# An antibody Fv against Cas2

The target is the CRISPR-associated endonuclease Cas2 from Fusobacterium.

Target sequence: MNYLVSYDIADNKRRKLICDYLIGMGFSRIQKSVFLGEIKKEQYIKMVENISKIIKENLDSIYFVPLNKEEFNSIIVIGVKFNYKIYENLICFL

Starting Fv, with heavy and light chains each numbered sequentially: VH: QVQLVQSGAEVKKPGASVKVSCKASGYTFTDSILNWVRQAPGQGLEWMGEIFLFVNYTYYDEKFQGRVTMTRDTSISTAYMELSRLRSDDTAVYYCAREEKDKGHSFGYWGQGTTVTVSS VL: DIQMTQSPSFLSASVGDRVTITCRASQSVRNDLAWYQQKPEKAPKRLIYKASTLQSGVPSRFSGSGSGTEFTLTISSLQPEDFATYYCQQTAGDPYTFGQGTKLEIK

In silico complex, binder last:
Amino acid sequence: MNYLVSYDIADNKRRKLICDYLIGMGFSRIQKSVFLGEIKKEQYIKMVENISKIIKENLDSIYFVPLNKEEFNSIIVIGVKFNYKIYENLICFL
Amino acid sequence: QVQLVQSGAEVKKPGASVKVSCKASGYTFTDSILNWVRQAPGQGLEWMGEIFLFVNYTYYDEKFQGRVTMTRDTSISTAYMELSRLRSDDTAVYYCAREEKDKGHSFGYWGQGTTVTVSS
Amino acid sequence: DIQMTQSPSFLSASVGDRVTITCRASQSVRNDLAWYQQKPEKAPKRLIYKASTLQSGVPSRFSGSGSGTEFTLTISSLQPEDFATYYCQQTAGDPYTFGQGTKLEIK
């Protein structure tokens, strides 16, 4: 299943940890704090559990939005796409 | 039973370093956040920083930045706080405390404290 | 940094008295506030968390109230064993900060 993940993380180091984790799970960064990826339900449950150990609920927020095939194929993009190629070794510092 | 047991009292000279240990038992060590708090004689509680035990993440109060290092060894359920370039005003009791997310991130369990005396 | 200011800094009261200690935050901390009791040469003990929830095993004469920027700890009938210093703590933002403390003496 496809998932959209959006976060607002207060600390730069925690933000990098979350970003690195999502990249390692195979998610694509589509905006500064927005990720899109496809994973199995078992992997999703574990991902949410692990991310919950990294964020601080008193400071941070993160949304996990499941998308079925129709919803995923209906995504509309207006404007410039997120360009991370310039910062490939620093992708999660931005 | 959740328990935090700290290392014994230390006497240090100015300019030295001290490393205090905090051994945890009675819970899953890696699922918690540990905090270090100090208290100078006759003074209030002063938060020093926190260490996540699941990932290698630390946050230090700015007044200790550059002098404090917090580490952990998950194989022996032990956290460490090292304070370098000690001064006489670092004389204090140093506590480790377990942060509880489901209780507003407050500290429900505290070590017994470690007295560090810095004198010439 | 969120500054926590307790009042009074020192309080003298008799056994049986109702005691109120206040804690003010420099900005909203929502309900992410805890109260601790510390006796001489002992580690602090959590009394109240999330502003008003009593920690298990703490006597019911202790209560907490407030939200946002103003909080109170109340001891409804002071006992001899309540001689201690009391601290509030906010955990709504890093760094976590404590009030300066309120020393309670029983006379």

All structures and binding outcomes described here are computed predictions, and none comes from an experiment.

## Heavy CDR-H2 and its surroundings

Round 1 combines heavy E50Q and H105T, and scores about level with the starting design. In CDR-H2, heavy Glu50 forms a salt bridge with target Lys56, whereas glutamine hydrogen-bonds to target Lys13. In CDR-H3, heavy His105 lies against target Lys56 and hydrogen-bonds to target Asn58, while threonine finds no lasting partner. The binder also shifts and repacks against the target's helices, which may offset these losses. The start remains the running best.

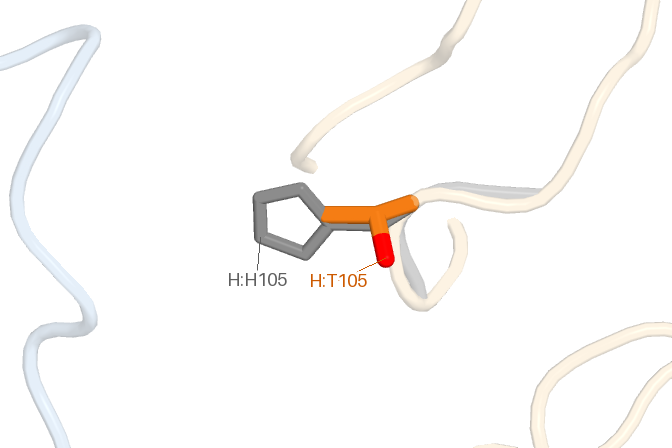
Heavy H105T, with the old side chain in gray overlaid on the new pose in orange; target residues, otherwise blue, are too distant to appear. Throughout, dashed lines are the polar contacts of just the one model drawn; some don't hold up in repeat predictions, and the text doesn't count them.

In round 2, heavy Y59D is predicted to impair binding. The tyrosine only grazes target Asp11, and the variant cannot be placed reliably. So faint a contact does little to explain the loss.

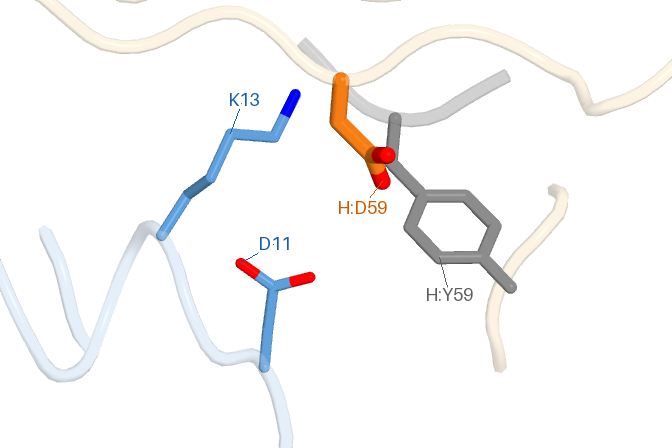
Heavy Y59D, with target Asp11 and Lys13.

Heavy F52E, in round 3, scores far below the running best. The phenylalanine rests against target Arg14, Ile54 and Lys56, and the variant's pose is uncertain. Basic neighbors might seem to invite glutamate, but their long hydrocarbon stems and the isoleucine probably form a surface better suited to a nonpolar ring.

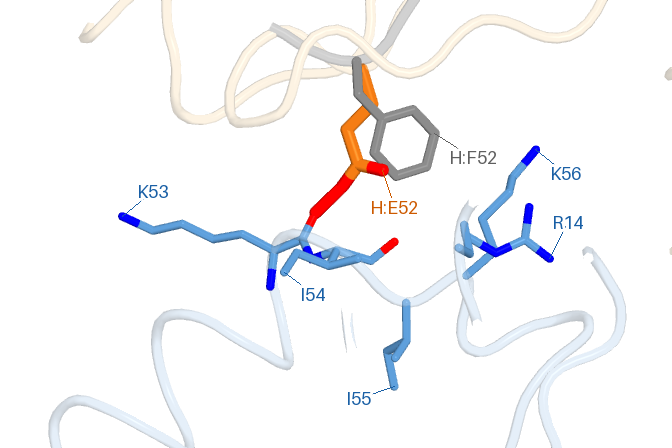
Heavy F52E, with target Arg14, Ile54 and Lys56.

Round 4 makes heavy Y57F, which is predicted to impair binding severely. Heavy Tyr57 lies along target Asp11, Lys13 and Arg14, hydrogen-bonding to the aspartate and arginine. Phenylalanine lacks only the hydroxyl, so those bonds probably matter, although the variant yields no dependable structure to confirm it.

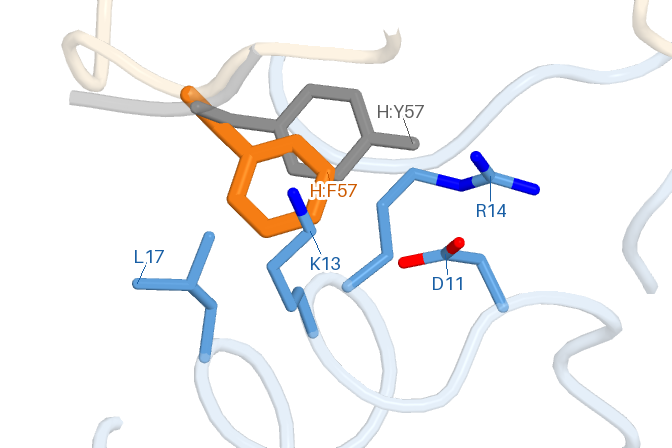
Heavy Y57F overlaid on the earlier pose, with target Asp11, Lys13, Arg14 and Leu17.

With heavy Y57D, round 5 scores below the running best, though the drop is smaller than for phenylalanine. The pose is again unresolved. Aspartate may preserve some polar interaction near target Arg14 while sacrificing the ring's packing. Tyrosine offers both, and it stays.

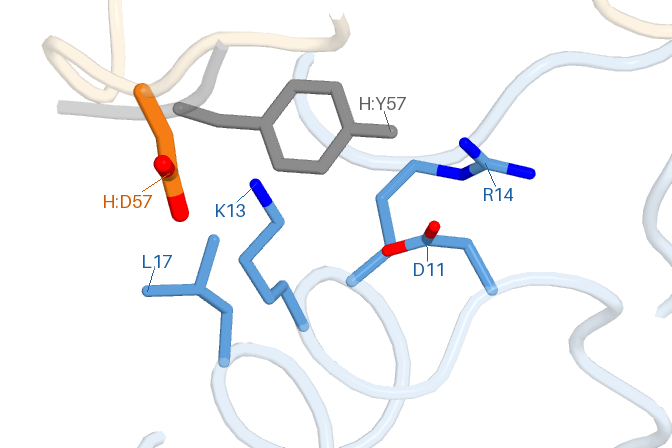
Heavy Y57D overlaid on the earlier pose, with target Asp11, Lys13, Arg14 and Leu17.

## Heavy CDR-H3 at the end of a target helix

Round 6 introduces heavy K101Y, and it is predicted to improve binding. Lysine hydrogen-bonds to the backbone of target Ser52 and Ile55 and touches target Glu57. Tyrosine instead lays its broad ring against target Ser52 and Lys53.

The binder moves as well. Heavy Asp31 transfers its salt bridge from target Lys53 to Lys46, heavy Val55 reaches target Tyr21, and heavy Glu50 loses its bridge to target Lys56. The benefit may come from this rearrangement as much as from the ring itself. The variant becomes the running best.

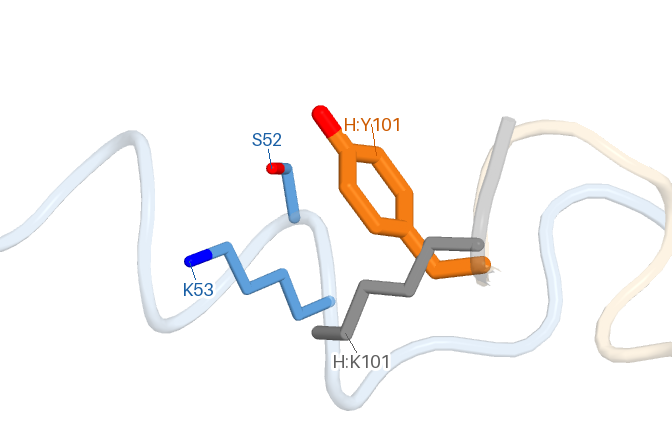
Heavy K101Y, with the old binder overlaid on the new pose beside target Ser52 and Lys53.

Heavy Y101R and K103R together, in round 7, leave predicted binding essentially unchanged. Heavy Arg101 hydrogen-bonds to the backbone of target Ser52, Lys53 and Ile55, leans on Lys53 and pairs with target Glu57. Heavy position 103 has no persistent contact with either side chain. The pose shifts and recovers several starting contacts, suggesting an alternative fit of similar merit. Neither mutation is carried forward.

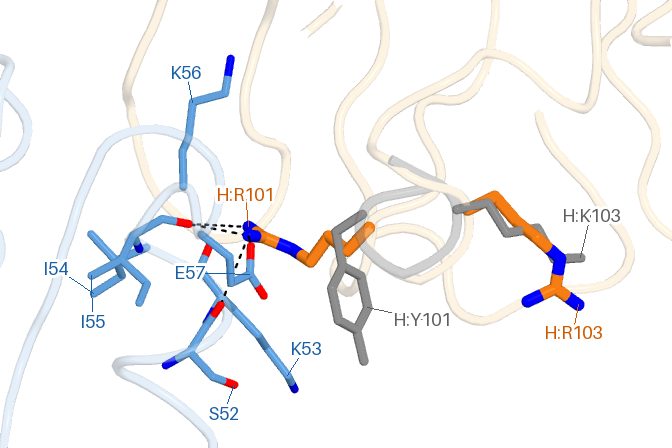
Heavy Y101R and K103R, with the old binder overlaid on the new pose beside target Ser52 through Glu57.

## The aspartates of CDR-H1 and CDR-L3

In round 8, heavy D31F scores far below the running best. Heavy Asp31 makes a salt bridge with target Lys46 and a backbone hydrogen bond with target Lys53. No reliable pose emerges for the variant, but a neutral ring is plausibly a poor substitute for a carboxylate among these lysines.

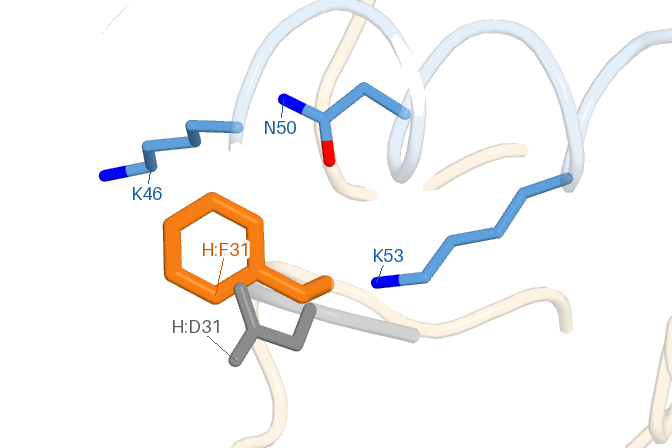
Heavy D31F, with target Lys46, Asn50 and Lys53.

Light D94S, the mutation of round 9, makes no appreciable difference to predicted binding. The aspartate pairs with target Arg14 but also sits near the like charge of target Asp11. Serine merely brushes target Asp11 and Lys13, so the loss of an attraction and of a repulsion may roughly cancel. The running best keeps its aspartate.

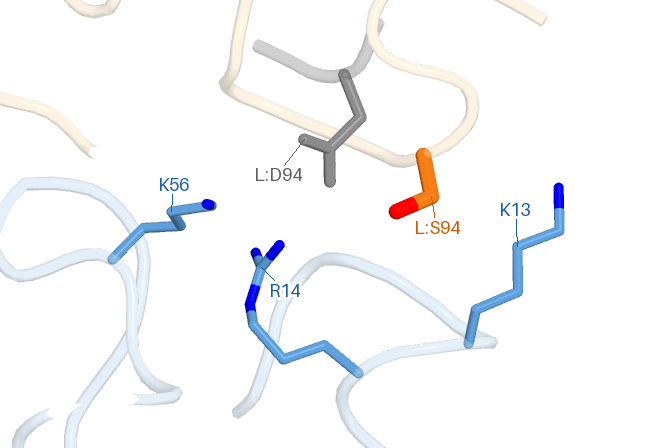
Light D94S, with target Lys13, Arg14 and Lys56.

Round 10 tests heavy D31Y and is predicted to impair binding sharply. The variant's placement is unclear, but tyrosine cannot reproduce the salt bridge to target Lys46. Both aromatic replacements fare alike, which points to a need for negative charge, small size or both.

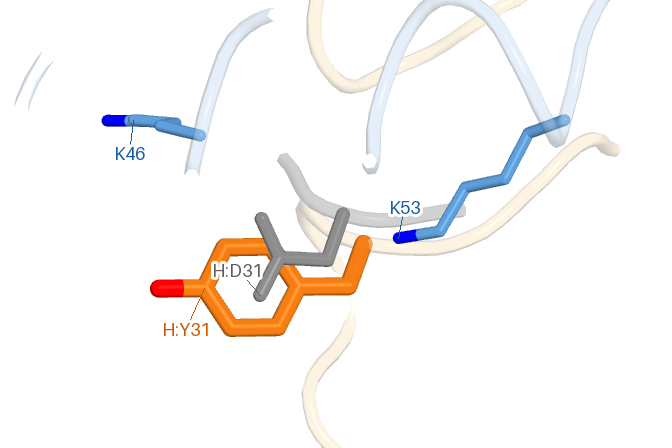
Heavy D31Y, with target Lys46 and Lys53.

## The light chain and the target loop around Asn58

In round 11, light R30S scores above the running best. This CDR-L1 arginine touches target Asn58 and hydrogen-bonds to its backbone, and serine likewise touches and hydrogen-bonds to that residue. A short side chain may do the job at a lower cost in flexibility, while removing positive charge near a lysine-rich site. The mutation is carried forward, even though light Asp94 loses its bridge to target Arg14 and heavy Val55 leaves target Leu17.

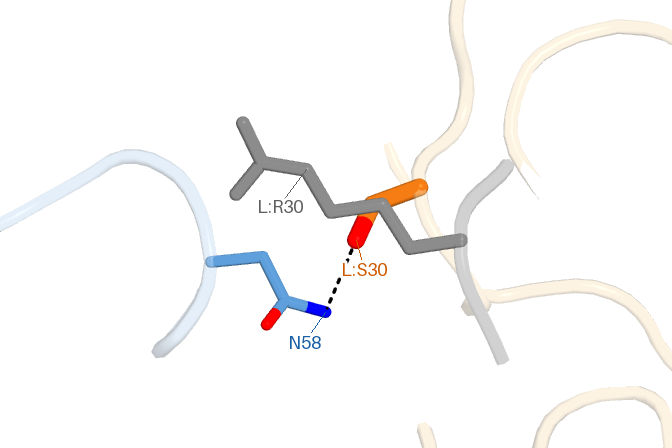
Light R30S, with target Asn58.

Round 12 pairs light A92V with light Y96R in CDR-L3, a combination predicted to improve binding. Alanine only skims target Arg14, Lys56 and Leu59, whereas the larger valine settles against Leu59 in a natural hydrophobic match. Light Tyr96 lies against target Lys56 and hydrogen-bonds to it, but arginine puts a like charge there, which hardly explains a gain. Light Asp94 also ceases to crowd target Asp11. Neither mutation can be credited alone, and both enter the running best.

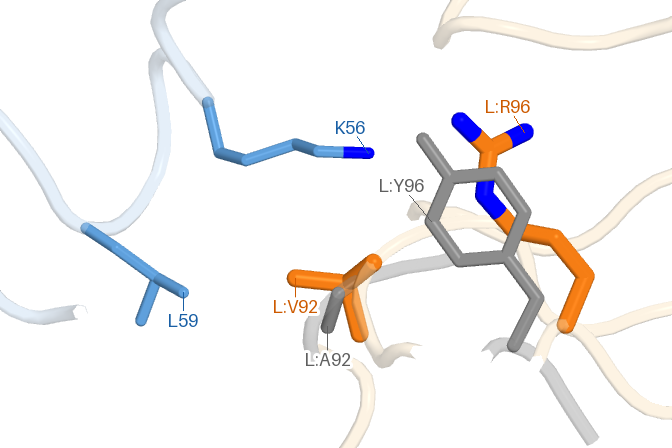
Light A92V and Y96R, with target Lys56 and Leu59.

Light R96H follows in round 13 and scores far below that design. Histidine removes the apparent repulsion with target Lys56 but scarcely reaches it. Packing is lost elsewhere, between heavy Ile33 and target Lys53, heavy Tyr101 and target Ser52, and light Ser30 and target Asn58. The arginine may therefore support the wider fit in a way its own contact does not reveal. It is retained.

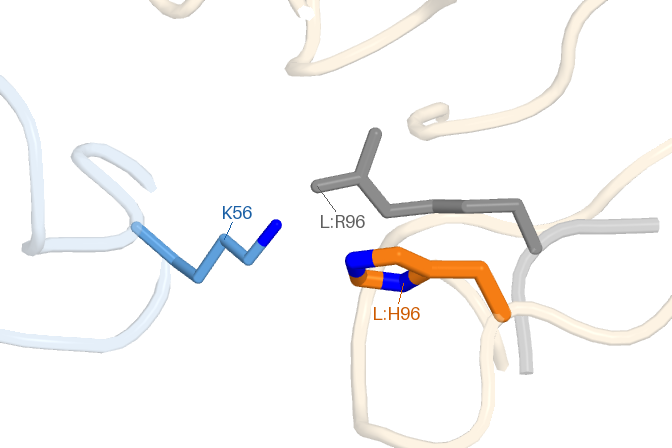
Light R96H, with target Lys56.

## The surface around target Lys13

Round 14 combines heavy Y57L and light D94L, and is predicted to impair binding greatly. Heavy Tyr57 by now rests on target Leu17, while its replacement meets target Tyr21. Light Leu94 keeps the aspartate's contact with target Lys13 and adds a backbone hydrogen bond. Other contacts form, including a salt bridge from light Asp1 to target Lys13, but heavy Asp31 loses its bridge to target Lys46 and its hydrogen bond with Lys53. That disruption may outweigh the gains, though the mutations' separate effects are unknown. Neither is kept.

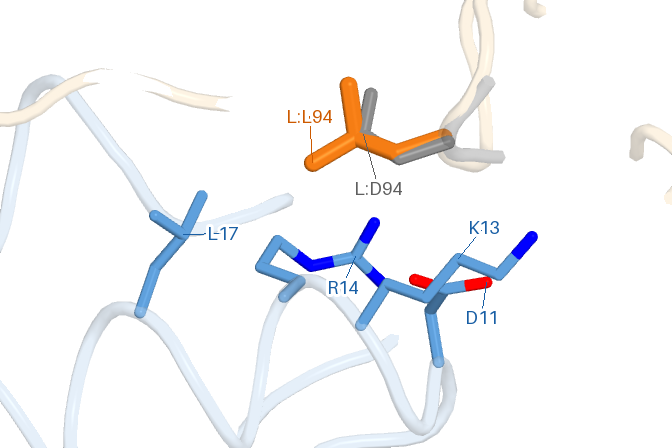
Light D94L, with the old binder overlaid on the new pose beside target Asp11, Lys13, Arg14 and Leu17.

Heavy Y59K, in round 15, scores below the running best. Lysine preserves the tyrosine's packing against target Lys13 and adds a salt bridge to target Asp11. However, a bridge that the running best makes between heavy Asp31 and target Lys53 disappears. Since both aspartate and lysine fare worse at heavy position 59, a neutral ring may suit it better than either charge.

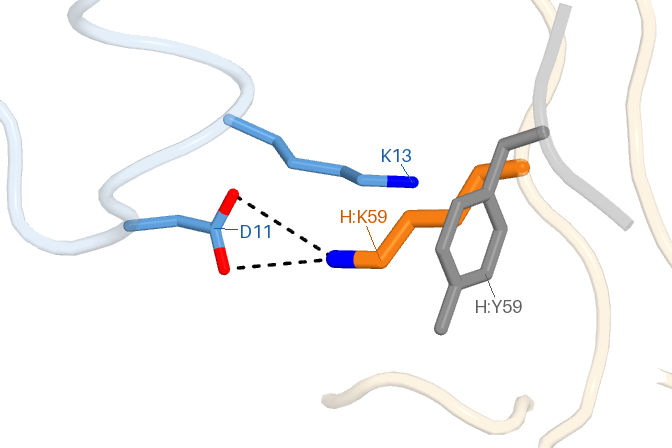
Heavy Y59K, with target Asp11 and Lys13.

## The interface as a whole

The best design is that of round 12, carrying heavy K101Y and light R30S, A92V and Y96R. It scores far above the start, and its interface is modelled with moderate confidence.

Final sequence: VH: QVQLVQSGAEVKKPGASVKVSCKASGYTFTDSILNWVRQAPGQGLEWMGEIFLFVNYTYYDEKFQGRVTMTRDTSISTAYMELSRLRSDDTAVYYCAREEYDKGHSFGYWGQGTTVTVSS VL: DIQMTQSPSFLSASVGDRVTITCRASQSVSNDLAWYQQKPEKAPKRLIYKASTLQSGVPSRFSGSGSGTEFTLTISSLQPEDFATYYCQQTVGDPRTFGQGTKLEIK

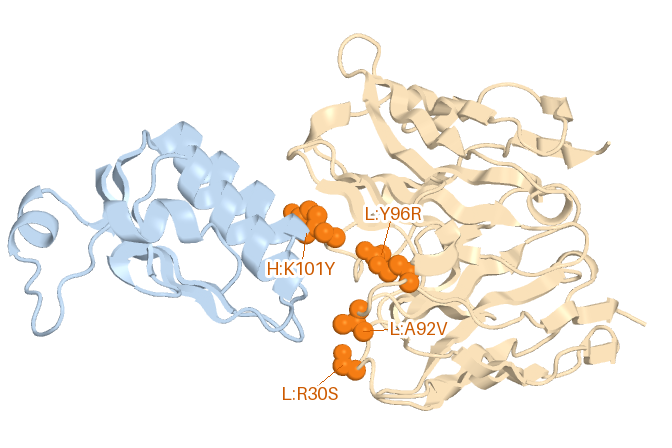
The final complex, with Cas2 in pale blue, the binder in pale orange and side chains that differ from the start as orange spheres.

On the heavy chain, the predictions favor a small acidic residue at position 31, facing target Lys46 and Lys53. They also favor an aromatic CDR-H2, with heavy Phe52 against target Leu17 and Ile54, heavy Tyr57 against target Leu17, and heavy Tyr59 against target Lys13. At heavy position 101, tyrosine beside target Ser52 and Lys53 is preferred to lysine, and arginine does about as well when accompanied by heavy K103R.

On the light chain, they favor a small polar serine at position 30 for target Asn58, and the pairing of light Val92 against target Leu59 with light Arg96 near target Lys56. Light position 94 tolerates serine in the design where it is tested.

The predictions disfavor aromatic rings at heavy 31, glutamate at heavy 52, replacement of heavy Tyr57, either charge at heavy 59 and histidine at light 96. Matching the nearest target charge is an unreliable guide on this surface, so each mutation is best judged by its modelled effect on the whole interface.